Reading a minibinder's interface one edit at a time

The target is a ribonuclease R winged-helix domain-containing protein from the DPANN group, possibly one domain of it: MIKEADNLRKNILKIIQKNANPISTQDISTELQKPWHSIQTRCLRLQIENKITGFRVGRINLWQAK

The starting design is a 79-residue minibinder: DREIQNAFNDFLWKQLNLAMGGKATADELRRAQRQMRRKIERHIRAAKTRAAIIDLKGMRGHLDAFMGVLIGIAERRAQ

Predicted starting complex, target first:
């Protein structure tokens, strides 16, 4: 069986790209109905790949398109 | 629990910054991973609900996957 592309990763990227303003990990988690840590680790990996930019405001993790 | 989620978040950002800045070796990242994994495992043992256990096991899996990426970066940098 060929491992499917990570659909969660694609959906996270779509949400971030469609928002004009930065969007939080918690908001993405709520929208996709997926655990916070599942979203957070994928966002960090997307940032490593230079597809999104992340920053913190207090304990809130915010993501925006490049 | 919010405590472990906050600790996990702080940990991931710290390791990301260390690895991307070239300030942690692969062995140091492996050690940090083991320490955070033990912390998550302590929370699994103390968890009172099946939902909490499932969530924490998910967190442990994501820890391992993310740290694998950072360790790979550190190993490639050392070559």
């Amino acid at each position: 069986m060929i491992k499917e592309a990570d659909n969660l990763r694609k959906n996270i990227l779509k949400i971030i790209q469609k928002n004009a303003n930065p969007i939080s990990t918690q908001d993405i988690s709520t929208e996709l109905q997926k655990p916070w840590h599942s979203i957070q680790t994928r966002c960090l990996r997307l940032q490593i790949e230079n597809k999104i930019t992340g920053f913190r405001v207090g304990r809130i993790n915010l993501w925006q398109a490049k | 629990d919010r405590e472990i989620q906050n600790a996990f978040n702080d940990f991931l950002w710290k390791q990301l910054n260390l690895a991307m800045g070239g300030k942690a070796t692969a062995d140091e990242l492996r050690r940090a991973q083991r320490q955070m994994r033990r912390k998550i495992e302590r929370h699994i043992r103390a968890a009172k609900t099946r939902a909490a256990i499932i969530d924490l096991k998910g967190m442990r899996g994501h820890l391992d996957a993310f740290m694998g990426v950072l360790i790979g970066i550190a190993e490639r940098r050392a070559q």

The site centers on a target helix running from Trp36 to Ile48, with nearby strands and a loop supplying Arg56, Arg59, Asn61 and Trp63. The binder meets it with its first and third helices. All structures and binding effects here are computed, and none has been measured. Each variant makes one edit to the current lead, the best design so far, which at first is the starting design.

What happens on changing leucine 12 to methionine, where the binder's first helix rests against the target's Leu44? Predicted binding is much weaker. Met12 keeps Leu44 and reaches the target's Trp36 and Gln40, but the binder's Phe66 loses contact with Arg45 and Ile48. The longer side chain may unsettle the fit of the two helices, so the leucine stays.

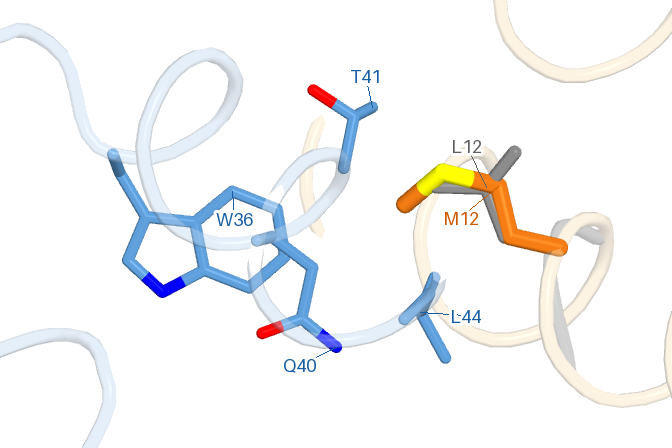
Leucine 12 to methionine, with the old side chain gray, the new one orange, and target residues Trp36, Gln40, Thr41 and Leu44 blue. In every panel, a dashed line is a polar contact in that particular model; a bond that most other predictions lack is treated as absent in the text.

The binder's Asn9 lies against the target's Trp36 and hydrogen-bonds to Gln40 and Asn61. What comes of changing asparagine 9 to lysine? Computed binding goes down sharply. Lys9 reaches Arg59 and bonds to its backbone but gives up both original hydrogen bonds, while the binder's Trp13 loses the target's Asn61 and Trp63. A long, positive side chain probably fits poorly in this arginine-flanked network.

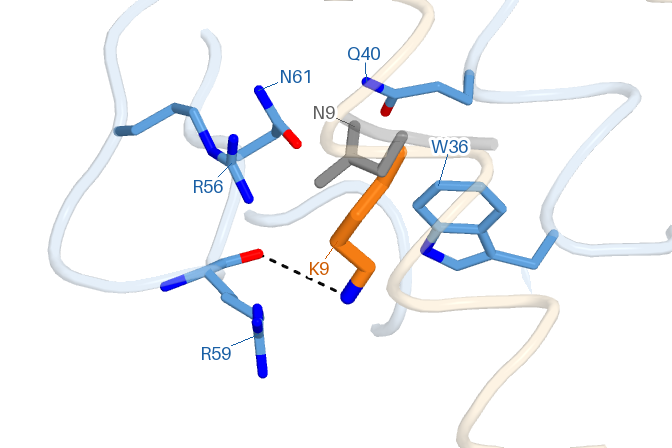
Asparagine 9 to lysine, with the target's Trp36, Gln40, Arg56, Arg59 and Asn61.

Farther along, the binder's Leu16 touches the target's Ile48. How does leucine 16 to tyrosine fare? Predicted binding is stronger, and this variant becomes the current lead. Tyr16 lies against Leu44, Gln47 and Ile48 and hydrogen-bonds to Gln47, while the binder's Leu12 picks up Thr41. A ring with a polar group likely suits a patch where greasy side chains sit beside an amide.

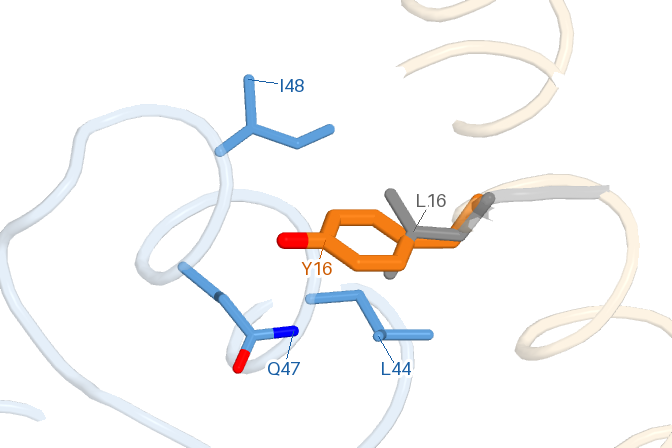
Leucine 16 to tyrosine, with the target's Leu44, Gln47 and Ile48.

On the binder's third helix, Val69 leans on the target's Arg45. What does valine 69 to methionine do? Computed binding goes down, so the valine remains. Met69 touches both Arg45 and Ile48, while the binder's Phe66 loses Arg45. The contacts alone do not make the cause clear.

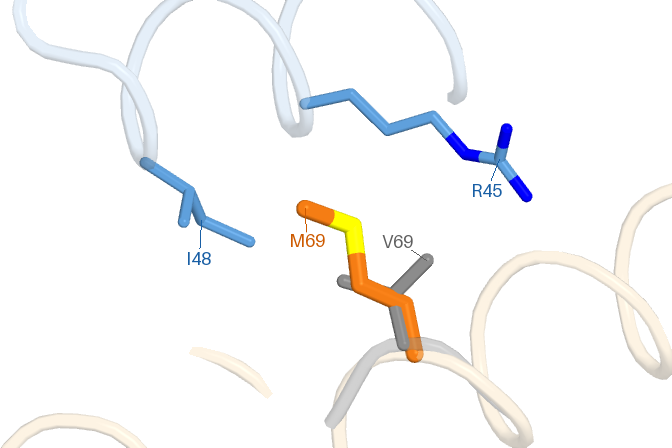
Valine 69 to methionine, with the target's Arg45 and Ile48.

The binder's His62 hydrogen-bonds to the target's His37 and sits against His37, Ser38 and Thr41. What is the effect of histidine 62 to aspartate? Computed binding goes up, and the current lead now carries both Tyr16 and Asp62. The aspartate still bonds to His37, adds hydrogen bonds to the side chain and backbone of Ser38, and forms a salt bridge with Arg42. Its negative charge probably suits both the arginine and the first turn of the target helix, where backbone NH groups often lack partners.

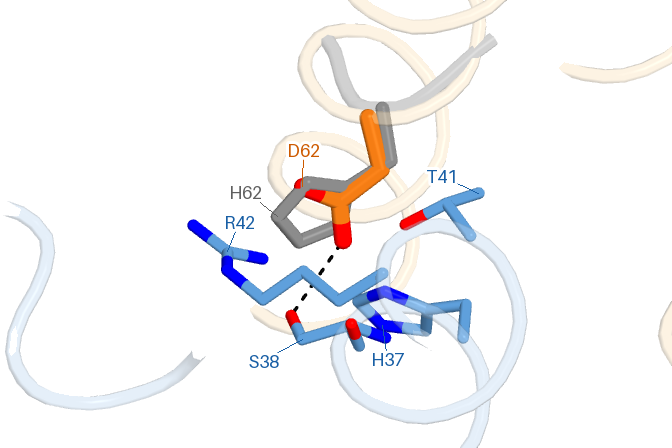
Histidine 62 to aspartate, with the target's His37, Ser38, Thr41 and Arg42.

The binder's Leu70 only grazes the target's Ile48. What follows from leucine 70 to phenylalanine? Predicted binding is far weaker, and the edit is dropped. Phe70 does settle against Ile48, so the contacts do not explain the loss. The ring may be too bulky for its surroundings.

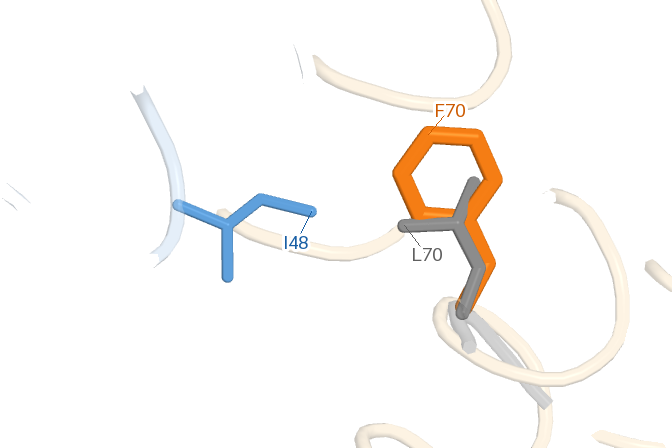
Leucine 70 to phenylalanine, with the target's Ile48.

How does the design respond to glycine 58 to lysine, at a binder position that scarcely meets the target's His37? Computed binding is about the same, and the current lead stands. Lys58 now lies against His37, as does the binder's Asp55. That histidine already has several partners, so more contact may add little.

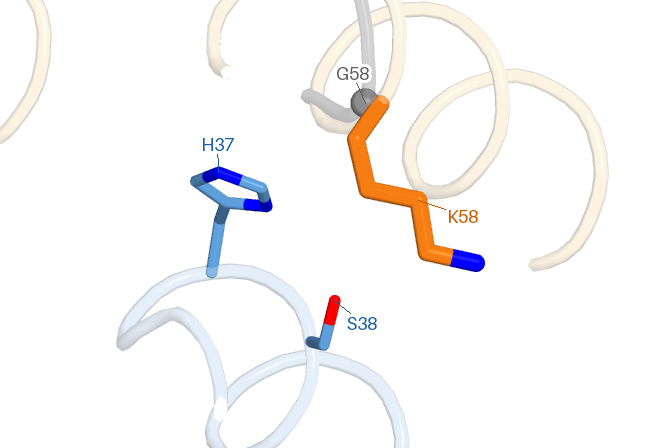
Glycine 58 to lysine, with the target's His37 and Ser38.

The binder's Gln5 rests on the target's Trp36. Does glutamine 5 to methionine make a difference? Predicted binding hardly moves, so the glutamine stays. Met5 rests on the same ring, which suggests that a side chain of this length can cover it with or without a polar tip.

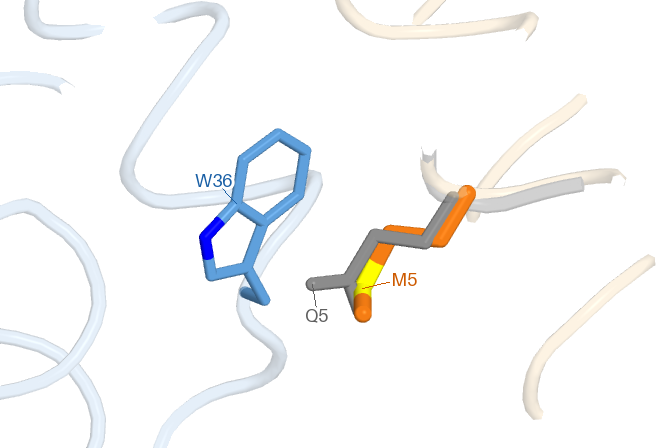
Glutamine 5 to methionine, with the target's Trp36.

Next door, the binder's Asn6 brushes the target's Arg59 in the current lead. What about asparagine 6 to arginine? Computed binding holds level, and the edit is not kept. Arg6 lies against Arg59, bringing two positive charges close. The added contact and the repulsion may roughly cancel.

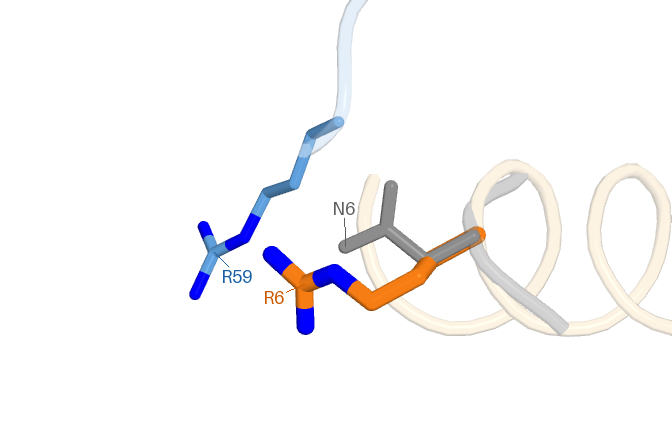
Asparagine 6 to arginine, with the target's Arg59.

The binder's Phe8 sits against the target's His37 and Thr41. Where does phenylalanine 8 to leucine leave the design? Predicted binding is essentially unchanged, and Phe8 remains. Leu8 touches Trp36 instead, and the binder's Asn9 gains a hydrogen bond to the backbone of Arg59. One set of contacts seems to substitute for the other.

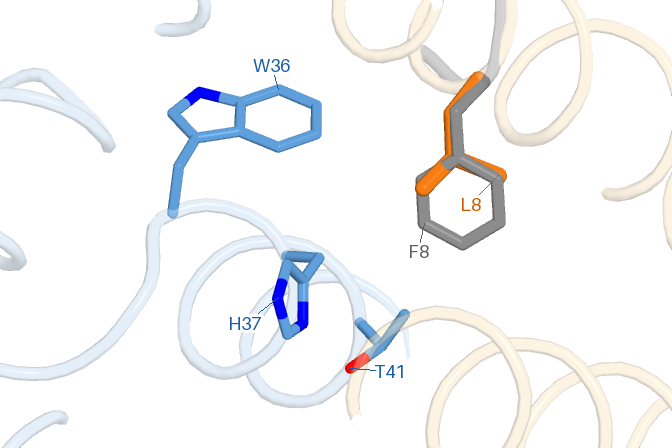
Phenylalanine 8 to leucine, with the target's Trp36, His37 and Thr41.

The binder's Tyr16 covers the target's Leu44, Gln47 and Ile48 and bonds to Gln47. What happens with tyrosine 16 to histidine? Computed binding stays about where it is, and the current lead keeps its tyrosine. His16 still touches Leu44 and Ile48 and preserves the hydrogen bond. This supports the idea that the position favors a ring able to bond to Gln47.

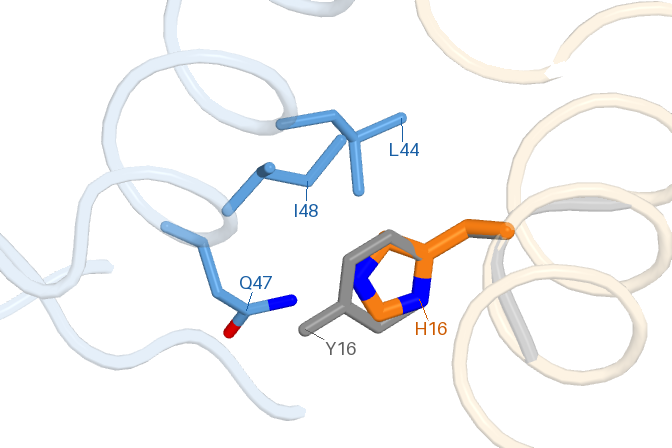
Tyrosine 16 to histidine, with the target's Leu44, Gln47 and Ile48.

What does leucine 70 to isoleucine do to the binder's faint contact with the target's Ile48? Predicted binding is no different to speak of, so Leu70 stays. Ile70 touches Ile48 just as lightly. Being the same size as leucine, it probably avoids any crowding that phenylalanine causes.

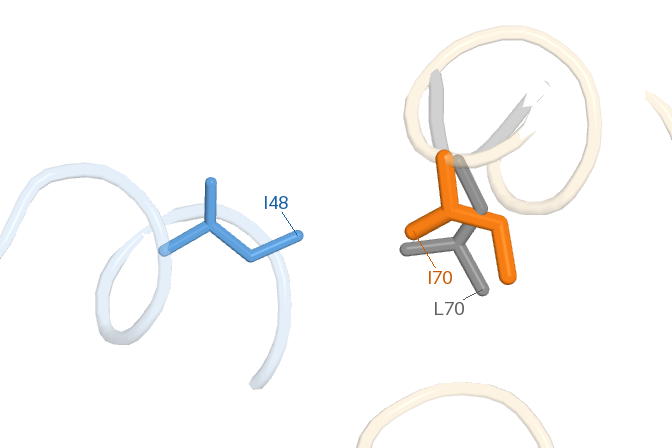
Leucine 70 to isoleucine, with the target's Ile48.

The binder's Lys23 sits in a loop and has no lasting contact with the target. How does lysine 23 to alanine turn out? Computed binding is much the same, and the edit is set aside. Ala23 makes no steady contact either, so the position likely lies outside the interface.

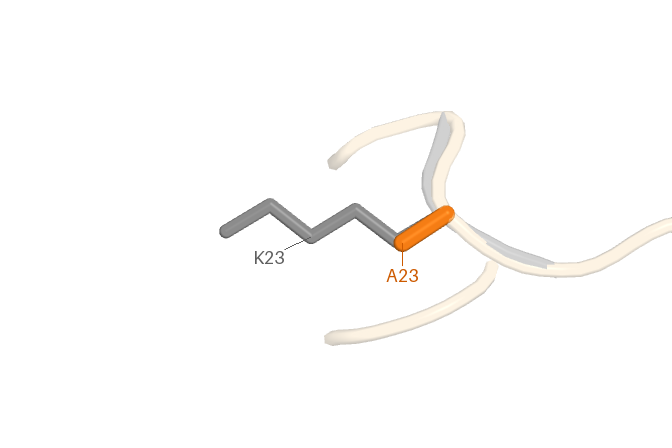
Lysine 23 to alanine, with no target residue near enough to draw.

Back where the binder's Gln5 meets the target's Trp36, what comes of glutamine 5 to arginine? Predicted binding stays level, leaving the current lead in place. Arg5 keeps Trp36 and adds a hydrogen bond to the target's Gln26. A bond at the rim must compete with water, which may be why it brings no clear gain.

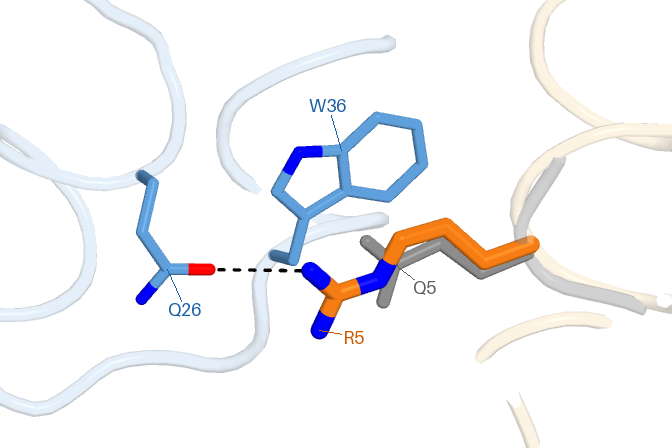
Glutamine 5 to arginine, with the target's Gln26 and Trp36.

The binder's Val69 still leans on the target's Arg45. How does valine 69 to arginine compare? Computed binding shows no real change, and the valine is retained. Arg69 touches Ile48 and forms a salt bridge with Glu49, but also sits near the positive Arg45. Since methionine reaches Ile48 too and fares worse, the salt bridge may offset some cost of a long side chain here.

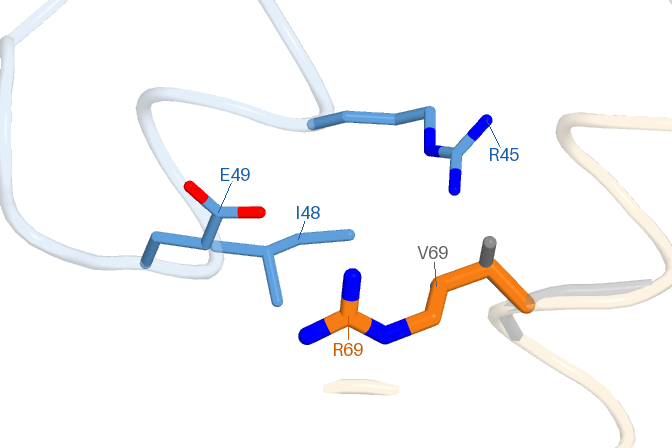
Valine 69 to arginine, with the target's Arg45, Ile48 and Glu49.

What about asparagine 9 to aspartate, at the binder residue that touches the target's Trp36 and bonds to Gln40 and Asn61? Predicted binding is about equal, so Asn9 stays. Asp9 keeps Trp36 and Asn61 and trades the Gln40 bond for salt bridges with Arg56 and Arg59. Set beside the lysine result, this suggests that the spot suits a short polar side chain that keeps the link to Asn61.

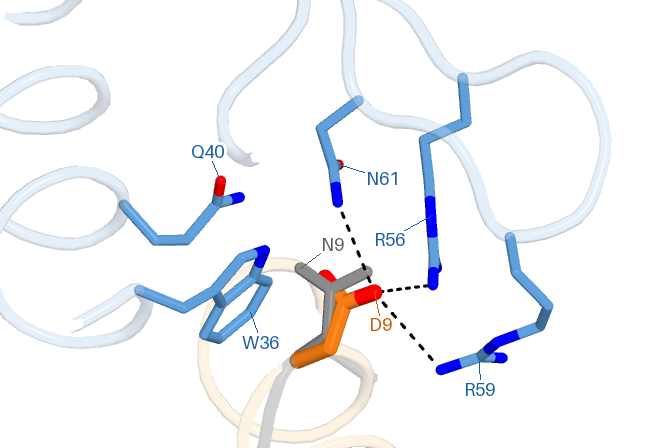
Asparagine 9 to aspartate, with the target's Trp36, Gln40, Arg56, Arg59 and Asn61.

The binder's Asp55 hydrogen-bonds to the target's His37 through both backbone and side chain. Does aspartate 55 to asparagine matter? Computed binding barely shifts, and the aspartate remains. Asn55 makes both bonds, so hydrogen bonding appears to count for more here than charge.

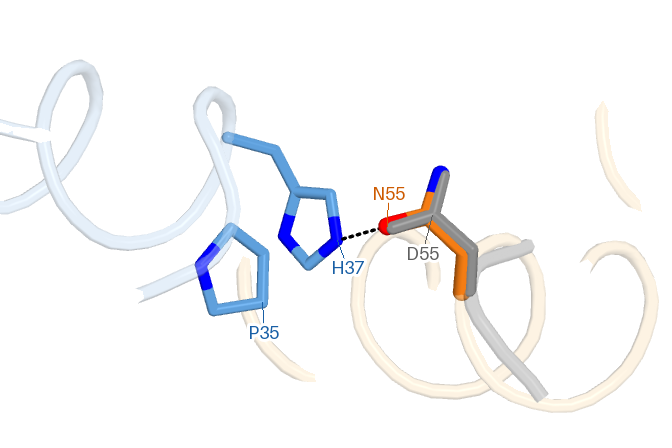
Aspartate 55 to asparagine, with the target's Pro35 and His37.

With the binder's Leu70 just skimming the target's Ile48, what is the result of leucine 70 to valine? Predicted binding is little changed, and the current lead holds. Val70 also skims Ile48, while the binder's Ile73 gains that residue and Phe66 loses Arg45. The position seems to accept branched aliphatic side chains no larger than leucine.

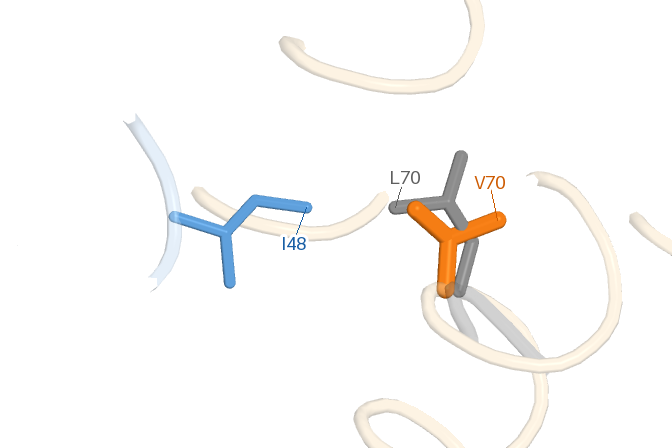
Leucine 70 to valine, with the target's Ile48.

The binder's Met20 lies against the target's Ile48. What happens on changing methionine 20 to valine? Computed binding remains about the same, so the methionine is kept. Val20 hardly reaches Ile48, but the binder's Ile73 comes into contact with it and may make up the difference.

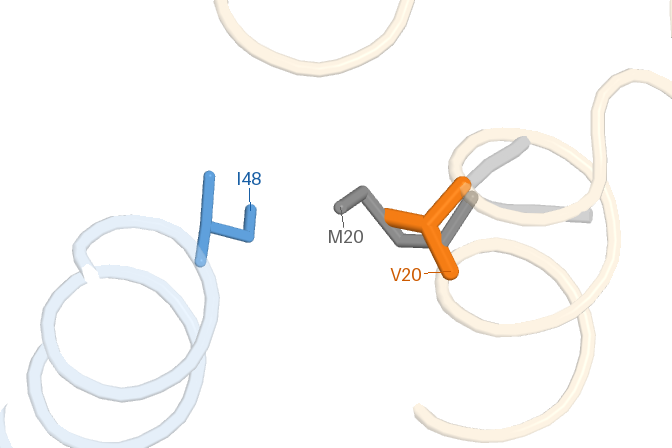
Methionine 20 to valine, with the target's Ile48.

The best design overall carries two edits, leucine 16 to tyrosine and histidine 62 to aspartate. Its predicted binding is much stronger than the starting design's, and its interface is modelled with confidence.

Its sequence is: DREIQNAFNDFLWKQYNLAMGGKATADELRRAQRQMRRKIERHIRAAKTRAAIIDLKGMRGDLDAFMGVLIGIAERRAQ

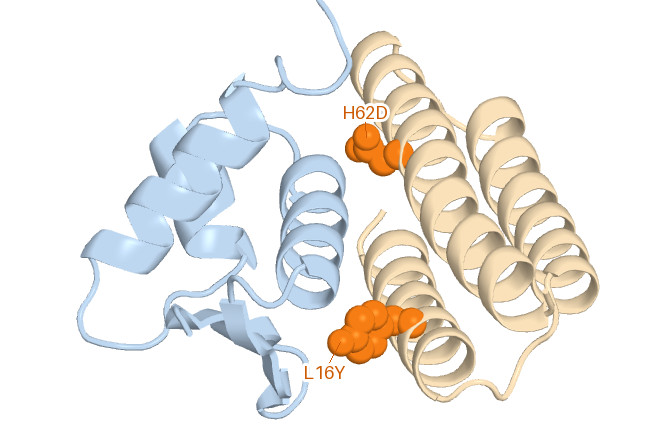
The final complex, with the target pale blue, the binder pale orange and the side chains that differ from the start as orange spheres.

The predictions favor a binder that covers the target's Thr41, Leu44 and Ile48 with well-fitted hydrophobic side chains and meets the polar groups around them. Binder residues Leu12, Trp13 and Phe66 form the center of that contact, with Trp13 also reaching the target's strands and Asp10 pairing with Arg56, though only Leu12 among these was varied. The gains come from a hydrogen-bonding ring at binder position 16, facing Gln47, and an aspartate at 62, facing Ser38 and Arg42. Position 9 suits asparagine or aspartate bonded to the target's Asn61, and either residue also serves at 55, opposite His37.

Binder positions 5, 6, 8, 20, 23 and 58 tolerate the edits tried, without predicted gain. The predictions argue against lysine at 9, methionine at 12 or 69, and phenylalanine at 70. Each of these reaches new target surface yet weakens computed binding, so matching shape and chemistry appears to matter more than simply touching more of the target.